The target is a flavodoxin from Bacillota: MKILIVFVSSHGTTEKAAHILCDFLDGNVEIVDLNMNAHLDLTPYDGVIIGASIHGGLISRKEKKFISKNIDTLSTKKIGLFLCCMREGEEAVEQFEHAFPKELRDIALTSGLFGGEFIFSKMNMLEKMIVKKVSGETDDISKLDVGLIKEFARQFNAEILCDI

The starting binder is a nanobody, numbered sequentially along its chain: QVQLVESGGGLVQAGGSLRLSCAASGSIASINTMGWYRQAPGKQRELVATISDTGIINYADSVKGRFTISRDNAKNTVYLQMNSLKPEDTAVYYCRHQQFAYGITSVYWGQGTQVTVSS

A model of the two together, with the target as the first chain:
Amino acid sequence: MKILIVFVSSHGTTEKAAHILCDFLDGNVEIVDLNMNAHLDLTPYDGVIIGASIHGGLISRKEKKFISKNIDTLSTKKIGLFLCCMREGEEAVEQFEHAFPKELRDIALTSGLFGGEFIFSKMNMLEKMIVKKVSGETDDISKLDVGLIKEFARQFNAEILCDI
Amino acid sequence: QVQLVESGGGLVQAGGSLRLSCAASGSIASINTMGWYRQAPGKQRELVATISDTGIINYADSVKGRFTISRDNAKNTVYLQMNSLKPEDTAVYYCRHQQFAYGITSVYWGQGTQVTVSS
């Protein structure tokens, strides 16, 4: 069983979540930052997990391009989707639905909202101003929920084992 | 492609010792971390100990002072010396190899070796 985790992370939270998730998945895992690998062959993978974060209300252009380019191939794989964002409840669900196209969301075995972080030392001045205006936060904060990551992994592992 | 072969598990009485070995073969990248995780029945896998290619070591709090991880880079082999074993250490122990090459982080698992500590 070979699993790909692909992500784009501006401030490291999605990357952190991917590495945590990896520890609880059954099988061999490859973790790829789309910022570093623009072209990726999906043929070797049985499962693909796509991780994203919200920046300016949207996921990255690289992730959108990856999804659109590979949507037919992705439909043949075991799919998991996760989003790292600071919004909660219905707002987080709305961001998830805007981030991933319905076609992909409909085939996903497991979906997760892992929470997010504000890491101000990794933000430029414009980003800091926006976060201060929107959230009121001026210090680093993490709402990344390891328990939800573990539950995502448990569900993803079970779907691989149970579908035979 | 990396293959991991674990050995050294078994049945031991509480207070006893076991030494686990894990040999990595195949396309081994120079930037890597090897280690051991364990899984008790009905639980998720948990970290036990890791050691990087440069010798940086981490232990779970539950095993500090009792377990010692080491590696032989020439043989691509990692060892776990387990002393003062407790019934709570009973689990399947998995070797884990993580490497970074060509912009890809790759993680491989061994098949696991059973450790059973009787009281």
């Amino acid at each position: 069983m070979k699993i790909l985790i692909v992500f784009v992370s501006s401030h490291g939270t999605t990357e952190k979540a991917a590495h945590i998730l990896c520890d609880f998945l059954d099988g061999n895992v490859e973790i790829v930052d789309l910022n570093m690998n623009a072209h990726l062959d999906l043929t070797p993978y049985d499962g693909v997990i796509i991780g994203a974060s919200i920046h300016g209300g949207l996921i990255s252009r690289k992730e959108k391009k990856f999804i659109s380019k590979n949507i037919d191939t992705l439909s043949t794989k075991k799919i998991g989707l996760f989003l790292c964002c600071m919004r909660e409840g219905e707002e987080a669900v709305e961001q998830f639905e805007h981030a991933f196209p319905k076609e992909l969301r409909d085939i996903a075995l497991t979906s997760g909202l892992f929470g997010g972080e504000f890491i101000f030392s990794k933000m430029n001045m414009l980003e800091k101003m926006i976060v201060k205006k929107v959230s009121g936060e001026t210090d680093d904060i993490s709402k990344l929920d390891v328990g939800l990551i573990k539950e995502f992994a448990r569900q993803f592992n079970a779907e691989i084992l149970c579908d035979i | 492609q990396v293959q991991l072969v674990e050995s050294g598990g078994g049945l031991v009485q509480a207070g006893g010792s076991l030494r686990l070995s894990c040999a990595a073969s195949g396309s081994i990248a120079s930037i890597n971390t090897m280690g051991w995780y364990r899984q008790a029945p009905g639980k998720q896998r948990e970290l036990v100990a890791t050691i990087s290619d440069t010798g940086i070591i981490n232990y779970a709090d539950s095993v500090k002072g009792r377990f010692t991880i080491s590696r032989d880079n020439a043989k691509n082999t990692v060892y776990l010396q387990m002393n003062s074993l407790k019934p709570e250490d009973t689990a399947v122990y998995y070797c884990r190899h993580q490497q970074f090459a060509y912009g890809i982080t790759s993680v491989y698992w061994g098949q696991g070796t059973q450790v059973t500590v009787s009281s």

All structures and binding effects here are computational predictions, not experimental measurements.

In the binder's CDR3 loop, Thr105 rests against target His19 and Ile31, Val107 against Cys22, and Tyr108 against Asn28. The first two also pair their backbones with target Ile31 and Val29. Would p.Thr105Val + p.Val107His + p.Tyr108Gln be a gain or a loss for binding?

A large predicted loss, with no reliable binding geometry, so the starting design remains the parent. Histidine may be too bulky and polar beside target Cys22, though any of the mutations could contribute.

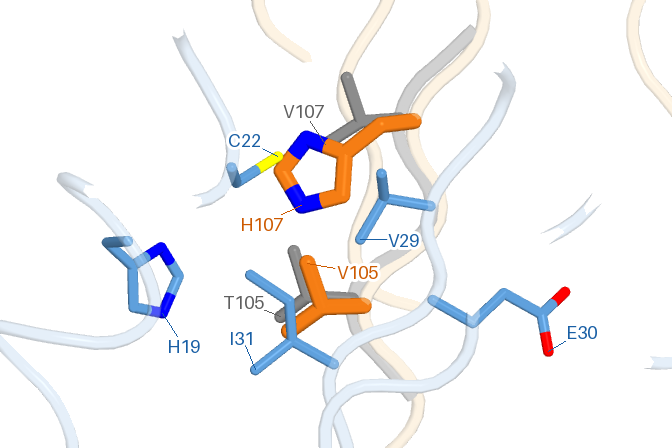
Binder p.Val107His + p.Thr105Val near target His19, Cys22, Val29 and Ile31, with old side chains gray, new ones orange and target residues blue. The close-ups each come from a single predicted structure, whose polar contacts are dashed; the discussion ignores those that don't recur across predictions.

Binder Tyr102 only grazes target Asn37, while Thr105 and Val107 lie along a target strand. Verdict on p.Tyr102Trp + p.Thr105Arg + p.Val107Gly?

Strongly detrimental in the prediction, which cannot place this mutant reliably. Glycine removes the side chain that meets target Cys22 and may loosen the backbone pairing.

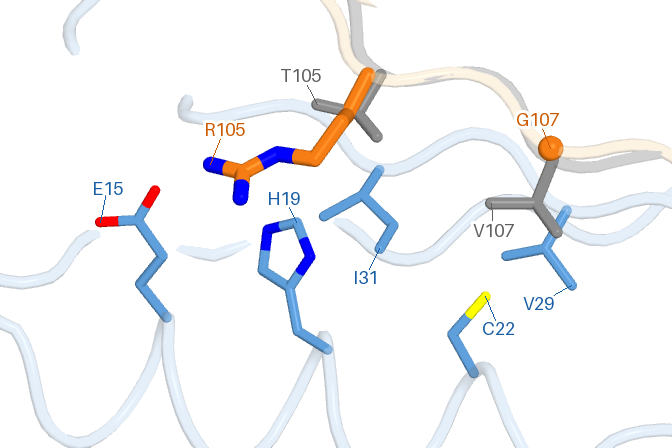
Binder p.Thr105Arg + p.Val107Gly with target Glu15, His19, Cys22, Val29 and Ile31.

Is p.Tyr102Pro alone, replacing that tyrosine at the edge of target Asn37, expected to keep, gain or lose binding?

It is likely to gain binding, and becomes the parent. The Pro102 backbone hydrogen-bonds to target Asn37, binder Gly103 pairs with the backbone of target Asp33, and binder Ile104 reaches Asn37, although framework residues Tyr37, Gln44 and Trp109 give up some contact. Proline restricts the backbone and probably favors a loop shape that fits here.

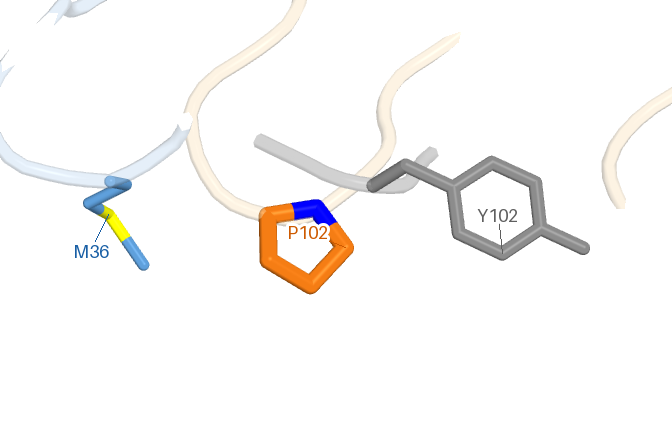
Binder p.Tyr102Pro near target Met36.

Binder Gln98 brushes target His19, Thr105 pairs with target Ile31, and Ser106 hydrogen-bonds to target Glu30. What happens to binding with p.Gln98Glu + p.Thr105Gly + p.Ser106Asp?

Predicted binding deteriorates sharply, and no convincing complex emerges. Aspartate may repel target Glu30, and glycine may make the paired segment too flexible.

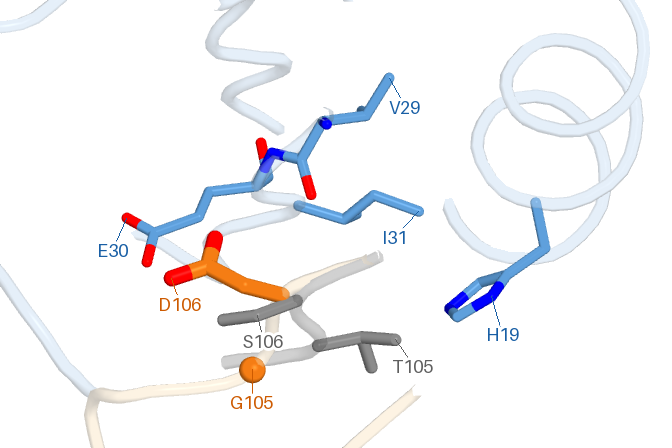
Binder p.Thr105Gly + p.Ser106Asp beside target His19, Val29, Glu30 and Ile31.

Binder Ile104 lies against target Val32 and Asn37, next to where Thr105 pairs with target Ile31. What consequence does p.Ile104Phe + p.Thr105Asp have?

Modelled binding becomes weaker. Phe104 contacts target Glu30 and Val32, while Asp105 keeps the pairing and hydrogen-bonds to target His19, but approaches the negatively charged Glu15. That repulsion, with the loss of hydrogen bonds from binder Arg45, Pro102 and Ser106, may outweigh the new contacts.

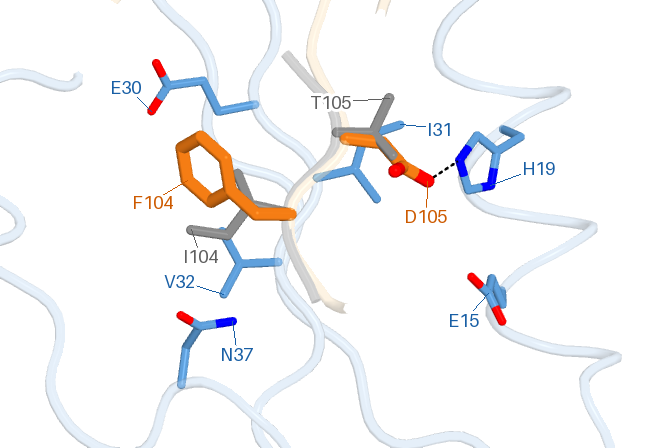
Binder p.Thr105Asp + p.Ile104Phe among target Glu15, His19, Glu30 and Val32.

Binder Phe100 has no lasting target contact, whereas Val107 touches target Cys22 and pairs with Val29. Would p.Phe100Arg + p.Val107Ile be a gain or a loss?

A predicted gain, and both mutations enter the parent. Ile107 keeps the pairing and nestles against target Cys22, Val29 and Ile31, while binder Tyr37 and Gln44 gain contacts with target Asp23 and Phe24. Arg100 merely skims target His19, so better filling of the hydrophobic patch is the likelier explanation, although neither mutation is tested alone.

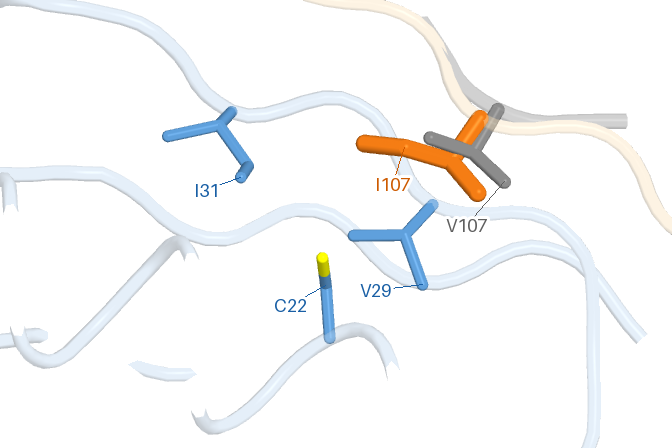
Binder p.Val107Ile with target Cys22, Val29 and Ile31.

Binder Pro102 makes a backbone hydrogen bond to target Asn37. Verdict on p.Pro102Phe?

Detrimental, as computed. Phe102 hardly reaches Asn37, binder Gly103 loses its pairing with target Asp33, and binder Ile104 trades target Asn37 for Glu30. This return toward the tyrosine arrangement suggests that loop shape matters more here than aromatic surface.

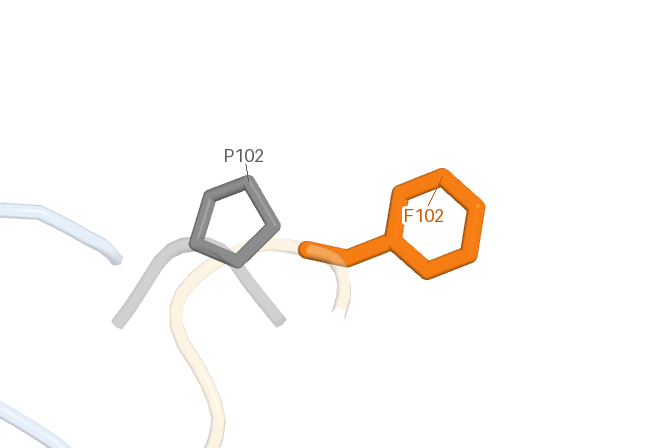
Binder p.Pro102Phe, with no target residue near enough to be drawn.

The backbone of binder Gly103 bonds to target Asp33 and Asn37, Thr105 pairs with target Ile31, and Tyr108 leans on target Asn28. Should p.Gly103Leu + p.Thr105Ile + p.Tyr108Phe keep, gain or lose binding?

It is expected to lose a great deal. Leu103 reaches target Met36, Ile105 touches His19 and Phe108 stays against Asn28, but the backbone hydrogen bonds of binder positions 102 and 103 disappear. The loop may need a conformation that only glycine adopts easily.

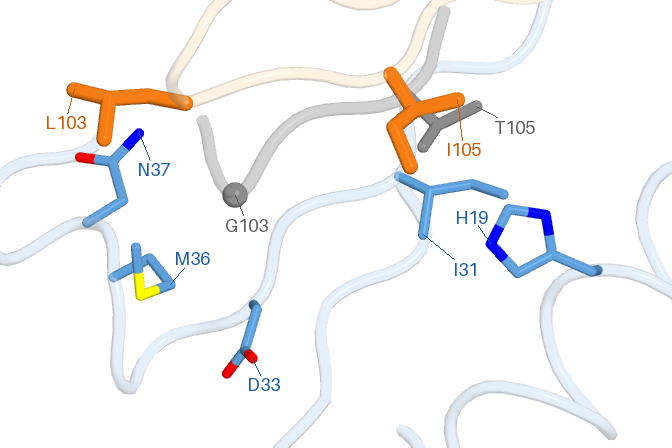
Binder p.Gly103Leu + p.Thr105Ile near target His19, Ile31, Asp33, Met36 and Asn37.

Binder Ala29 in CDR1 and Ile57 in CDR2 make no persistent target contact, while Ile104 touches target Val32 and Asn37. What happens with p.Ala29Pro + p.Ile57Thr + p.Ile104Val?

Predicted binding improves, and this mutant becomes the parent. Val104 retains only the contact with target Val32, and binder Pro29 and Thr57 still do not engage the target. These contacts do not explain the gain.

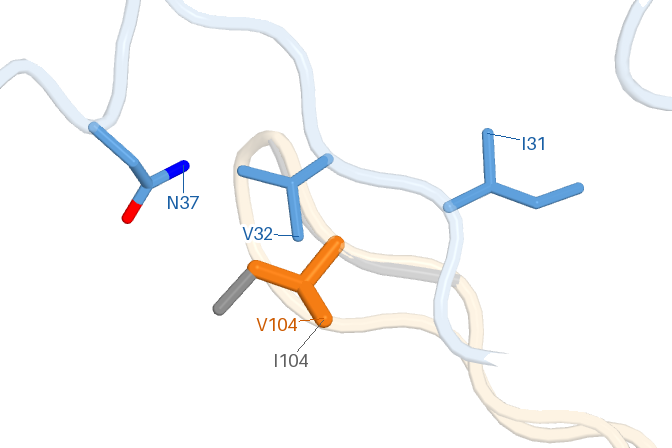
Binder p.Ile104Val beside target Ile31, Val32 and Asn37.

In this parent, Thr105 hydrogen-bonds to target His19 as well as pairing with Ile31. Binder Gly103 still holds target Asp33 and Asn37, and Tyr108 meets target Asn28. What consequence does p.Gly103Leu + p.Thr105Val + p.Tyr108Leu have?

Computed binding becomes much weaker, leaving no trustworthy structure to inspect. Replacing glycine may again distort the loop, and valine, though shaped like threonine, lacks its hydrogen-bonding hydroxyl.

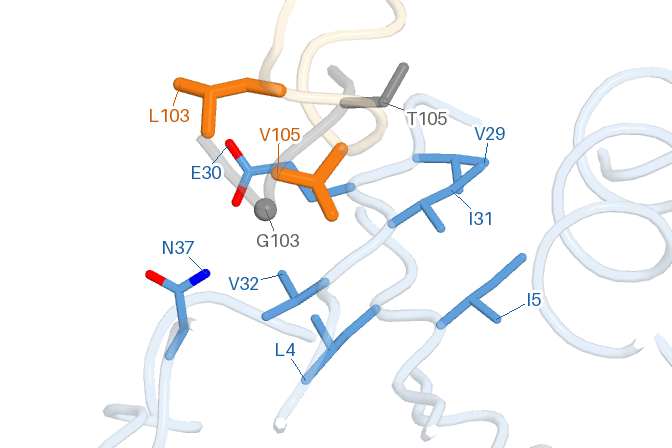
Binder p.Gly103Leu + p.Thr105Val with target Val29, Glu30, Ile31, Val32 and Asn37.

Binder Arg96 forms a salt bridge with target Asp23, and Val104 sits against target Val32. Would p.Arg96Lys + p.Val104Trp be a gain or a loss?

Neither one: predicted binding is about level, and the parent stays. Lys96 preserves the salt bridge. Trp104 hydrogen-bonds to target Glu30 and spreads over Glu30, Val32, Asn37 and Leu40, but binder Pro102 and Ser106 lose their hydrogen bonds, perhaps cancelling the benefit.

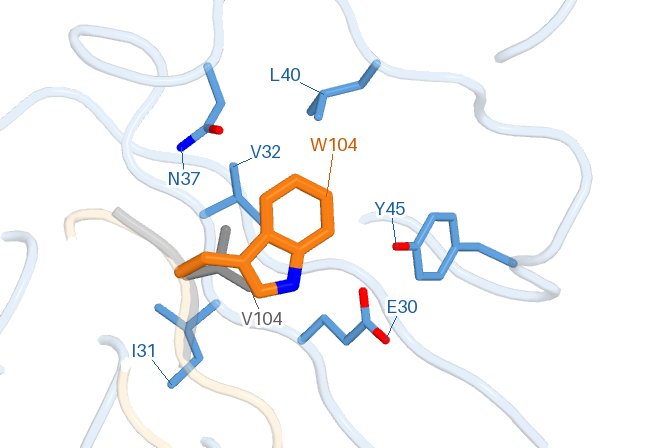
Binder p.Val104Trp among target Glu30, Val32, Asn37 and Leu40.

With the backbone of binder Gly103 bonded to target Asp33 and Asn37, is p.Gly103Arg expected to keep, gain or lose binding?

It is predicted to lose heavily. Arg103 bonds to the backbone of target Met36 and binder Arg45 gains a salt bridge with target Asp26, yet the glycine's hydrogen bonds vanish, along with those of binder Pro102 and Ser106. This single mutation supports the inference from the leucine mutants that a side chain here disrupts the loop's fit.

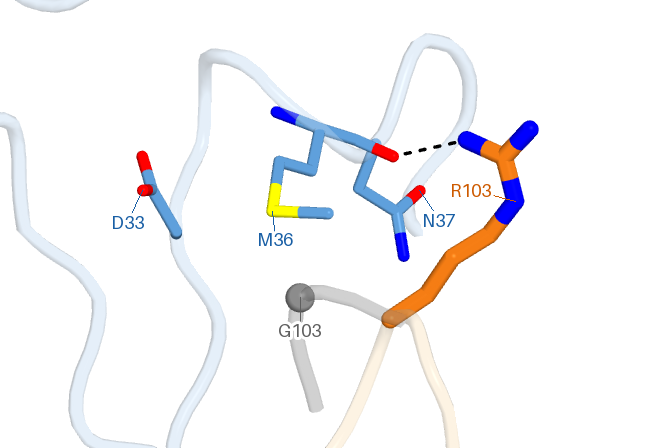
Binder p.Gly103Arg near target Asp33, Met36 and Asn37.

Binder Ile107 fits against target Cys22, Val29 and Ile31. What happens when the binder carries p.Ile107Leu?

Modelled binding deteriorates. Leu107 touches the same residues and keeps the backbone pairing, while binder Arg45 exchanges its bond to target Leu25 for a salt bridge with Asp26. The contacts offer no clear reason, but isoleucine's branching near the backbone may suit a strand better.

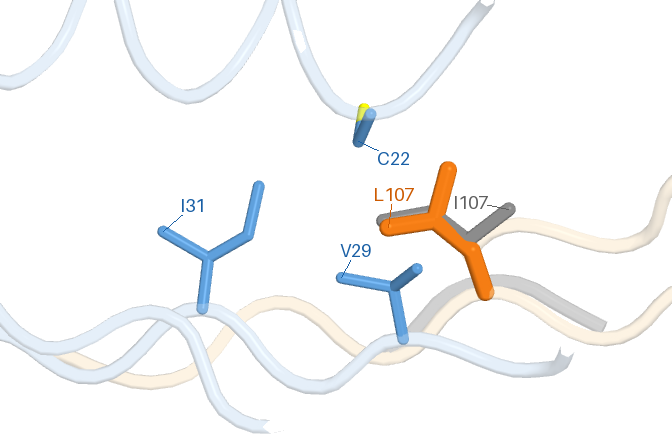
Binder p.Ile107Leu with target Cys22, Val29 and Ile31.

Binder Arg100 skims target His19, Pro102 bonds to target Asn37, and Val104 touches target Val32. What consequence does p.Arg100Trp + p.Pro102Asn + p.Val104Ile have?

Predicted binding becomes far weaker, and the mutant's placement is uncertain. Earlier parents accommodate Ile104, so suspicion falls more on the lost proline or the bulky tryptophan.

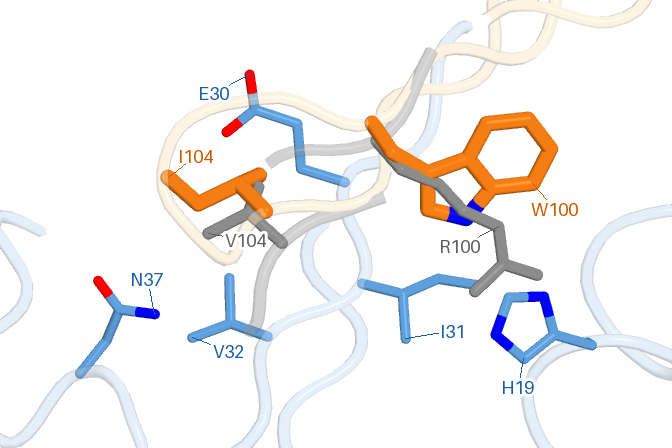
Binder p.Val104Ile + p.Arg100Trp near target His19, Glu30, Val32 and Asn37.

Binder Arg96 pairs its positive charge with target Asp23. Would p.Arg96Ala be a gain or a loss?

A large computed loss. Ala96 makes no lasting contact, and binder Gln44 slips off target Phe24. Since the lysine mutant keeps the salt bridge and holds level, positive charge is probably what this position needs.

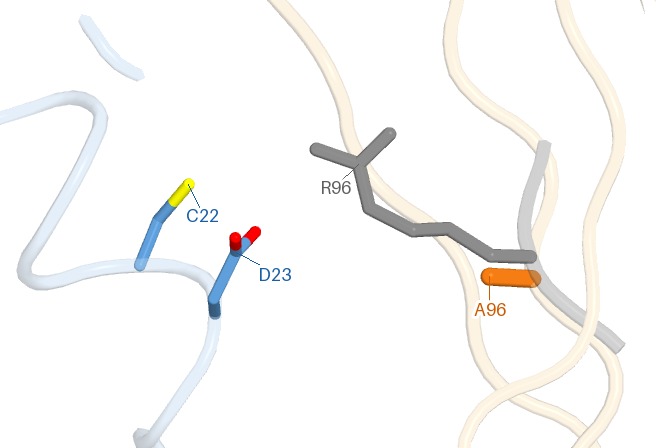
Binder p.Arg96Ala beside target Cys22 and Asp23.

Binder Arg96 bridges to target Asp23, Arg100 grazes target His19, and Ile107 covers the patch around target Cys22. Verdict on p.Arg96Tyr + p.Arg100Tyr + p.Ile107Leu?

Severely detrimental in the prediction, with no dependable bound structure. Tyrosine cannot supply the charge at position 96, and Leu107 is already unfavorable alone, so the penalties may add up.

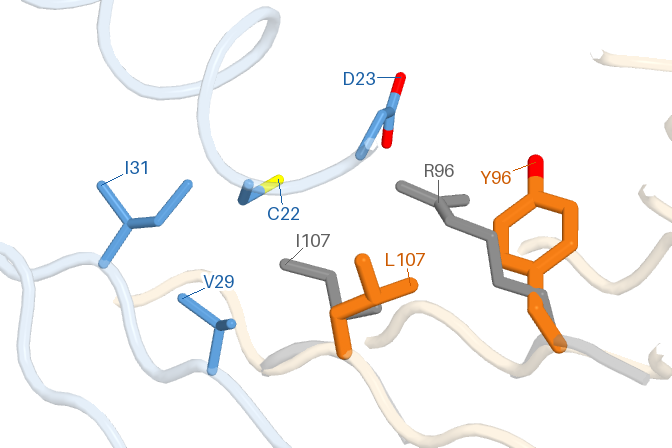
Binder p.Ile107Leu + p.Arg96Tyr with target Cys22, Asp23, Val29 and Ile31.

Binder Arg96 engages target Asp23, Val104 meets target Val32, and Thr105 bonds to target His19 and Ile31. Should p.Arg96Asn + p.Val104Asn + p.Thr105Tyr keep, gain or lose binding?

It is expected to lose much of its binding, and its position on the target is unresolved. Removing the charge at position 96 could suffice, though a polar residue beside target Val32 and a large ring beside His19 may also hurt.

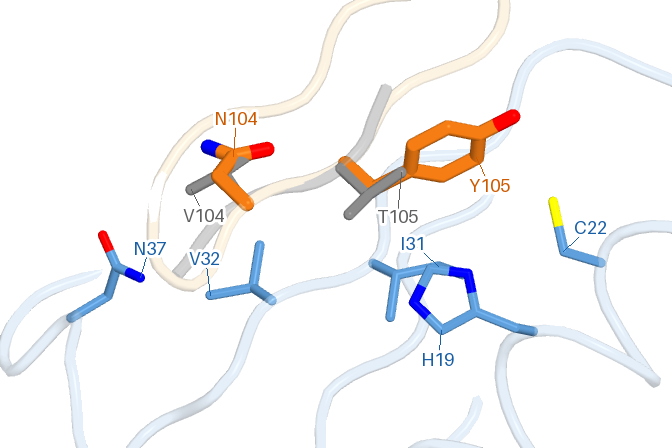
Binder p.Thr105Tyr + p.Val104Asn among target His19, Cys22, Ile31, Val32 and Asn37.

The best design overall carries p.Ala29Pro + p.Ile57Thr + p.Phe100Arg + p.Tyr102Pro + p.Ile104Val + p.Val107Ile. It is predicted to bind far better than the starting nanobody, with a confidently modelled interface.

Its sequence is: QVQLVESGGGLVQAGGSLRLSCAASGSIPSINTMGWYRQAPGKQRELVATISDTGITNYADSVKGRFTISRDNAKNTVYLQMNSLKPEDTAVYYCRHQQRAPGVTSIYWGQGTQVTVSS

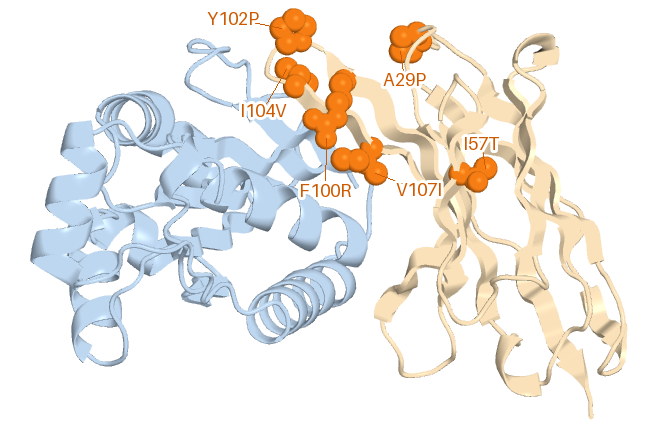
The whole final complex, with the target pale blue, the binder pale orange and side chains that differ from the start as orange spheres.

The predictions favor a binder whose CDR3 runs along the target's strand, with binder positions 103, 105 and 107 pairing backbone to backbone with target Asp33, Ile31 and Val29. Proline at 102 and glycine at 103 appear to shape the approach, and isoleucine at 107 best suits the hydrophobic patch of target Cys22, Val29 and Ile31. Position 96 needs a positive side chain facing target Asp23. Binder Tyr108 and framework residues Tyr37, Gln44, Arg45 and Trp109 complete the interface around target Asp23, Phe24, Leu25, Asn28 and Lys150.

Valine suffices at binder position 104, where larger rings show no predicted advantage in the combinations tried. The small hydroxyl-bearing Thr105 and Ser106 suit target His19 and Glu30, although their replacements are only tested alongside other mutations. The predictions argue against a side chain at 103, an aromatic ring in place of Pro102, leucine at 107 or an uncharged residue at 96 and, less certainly, against glycine at 105 or 107 and acidic side chains near target Glu15 or Glu30.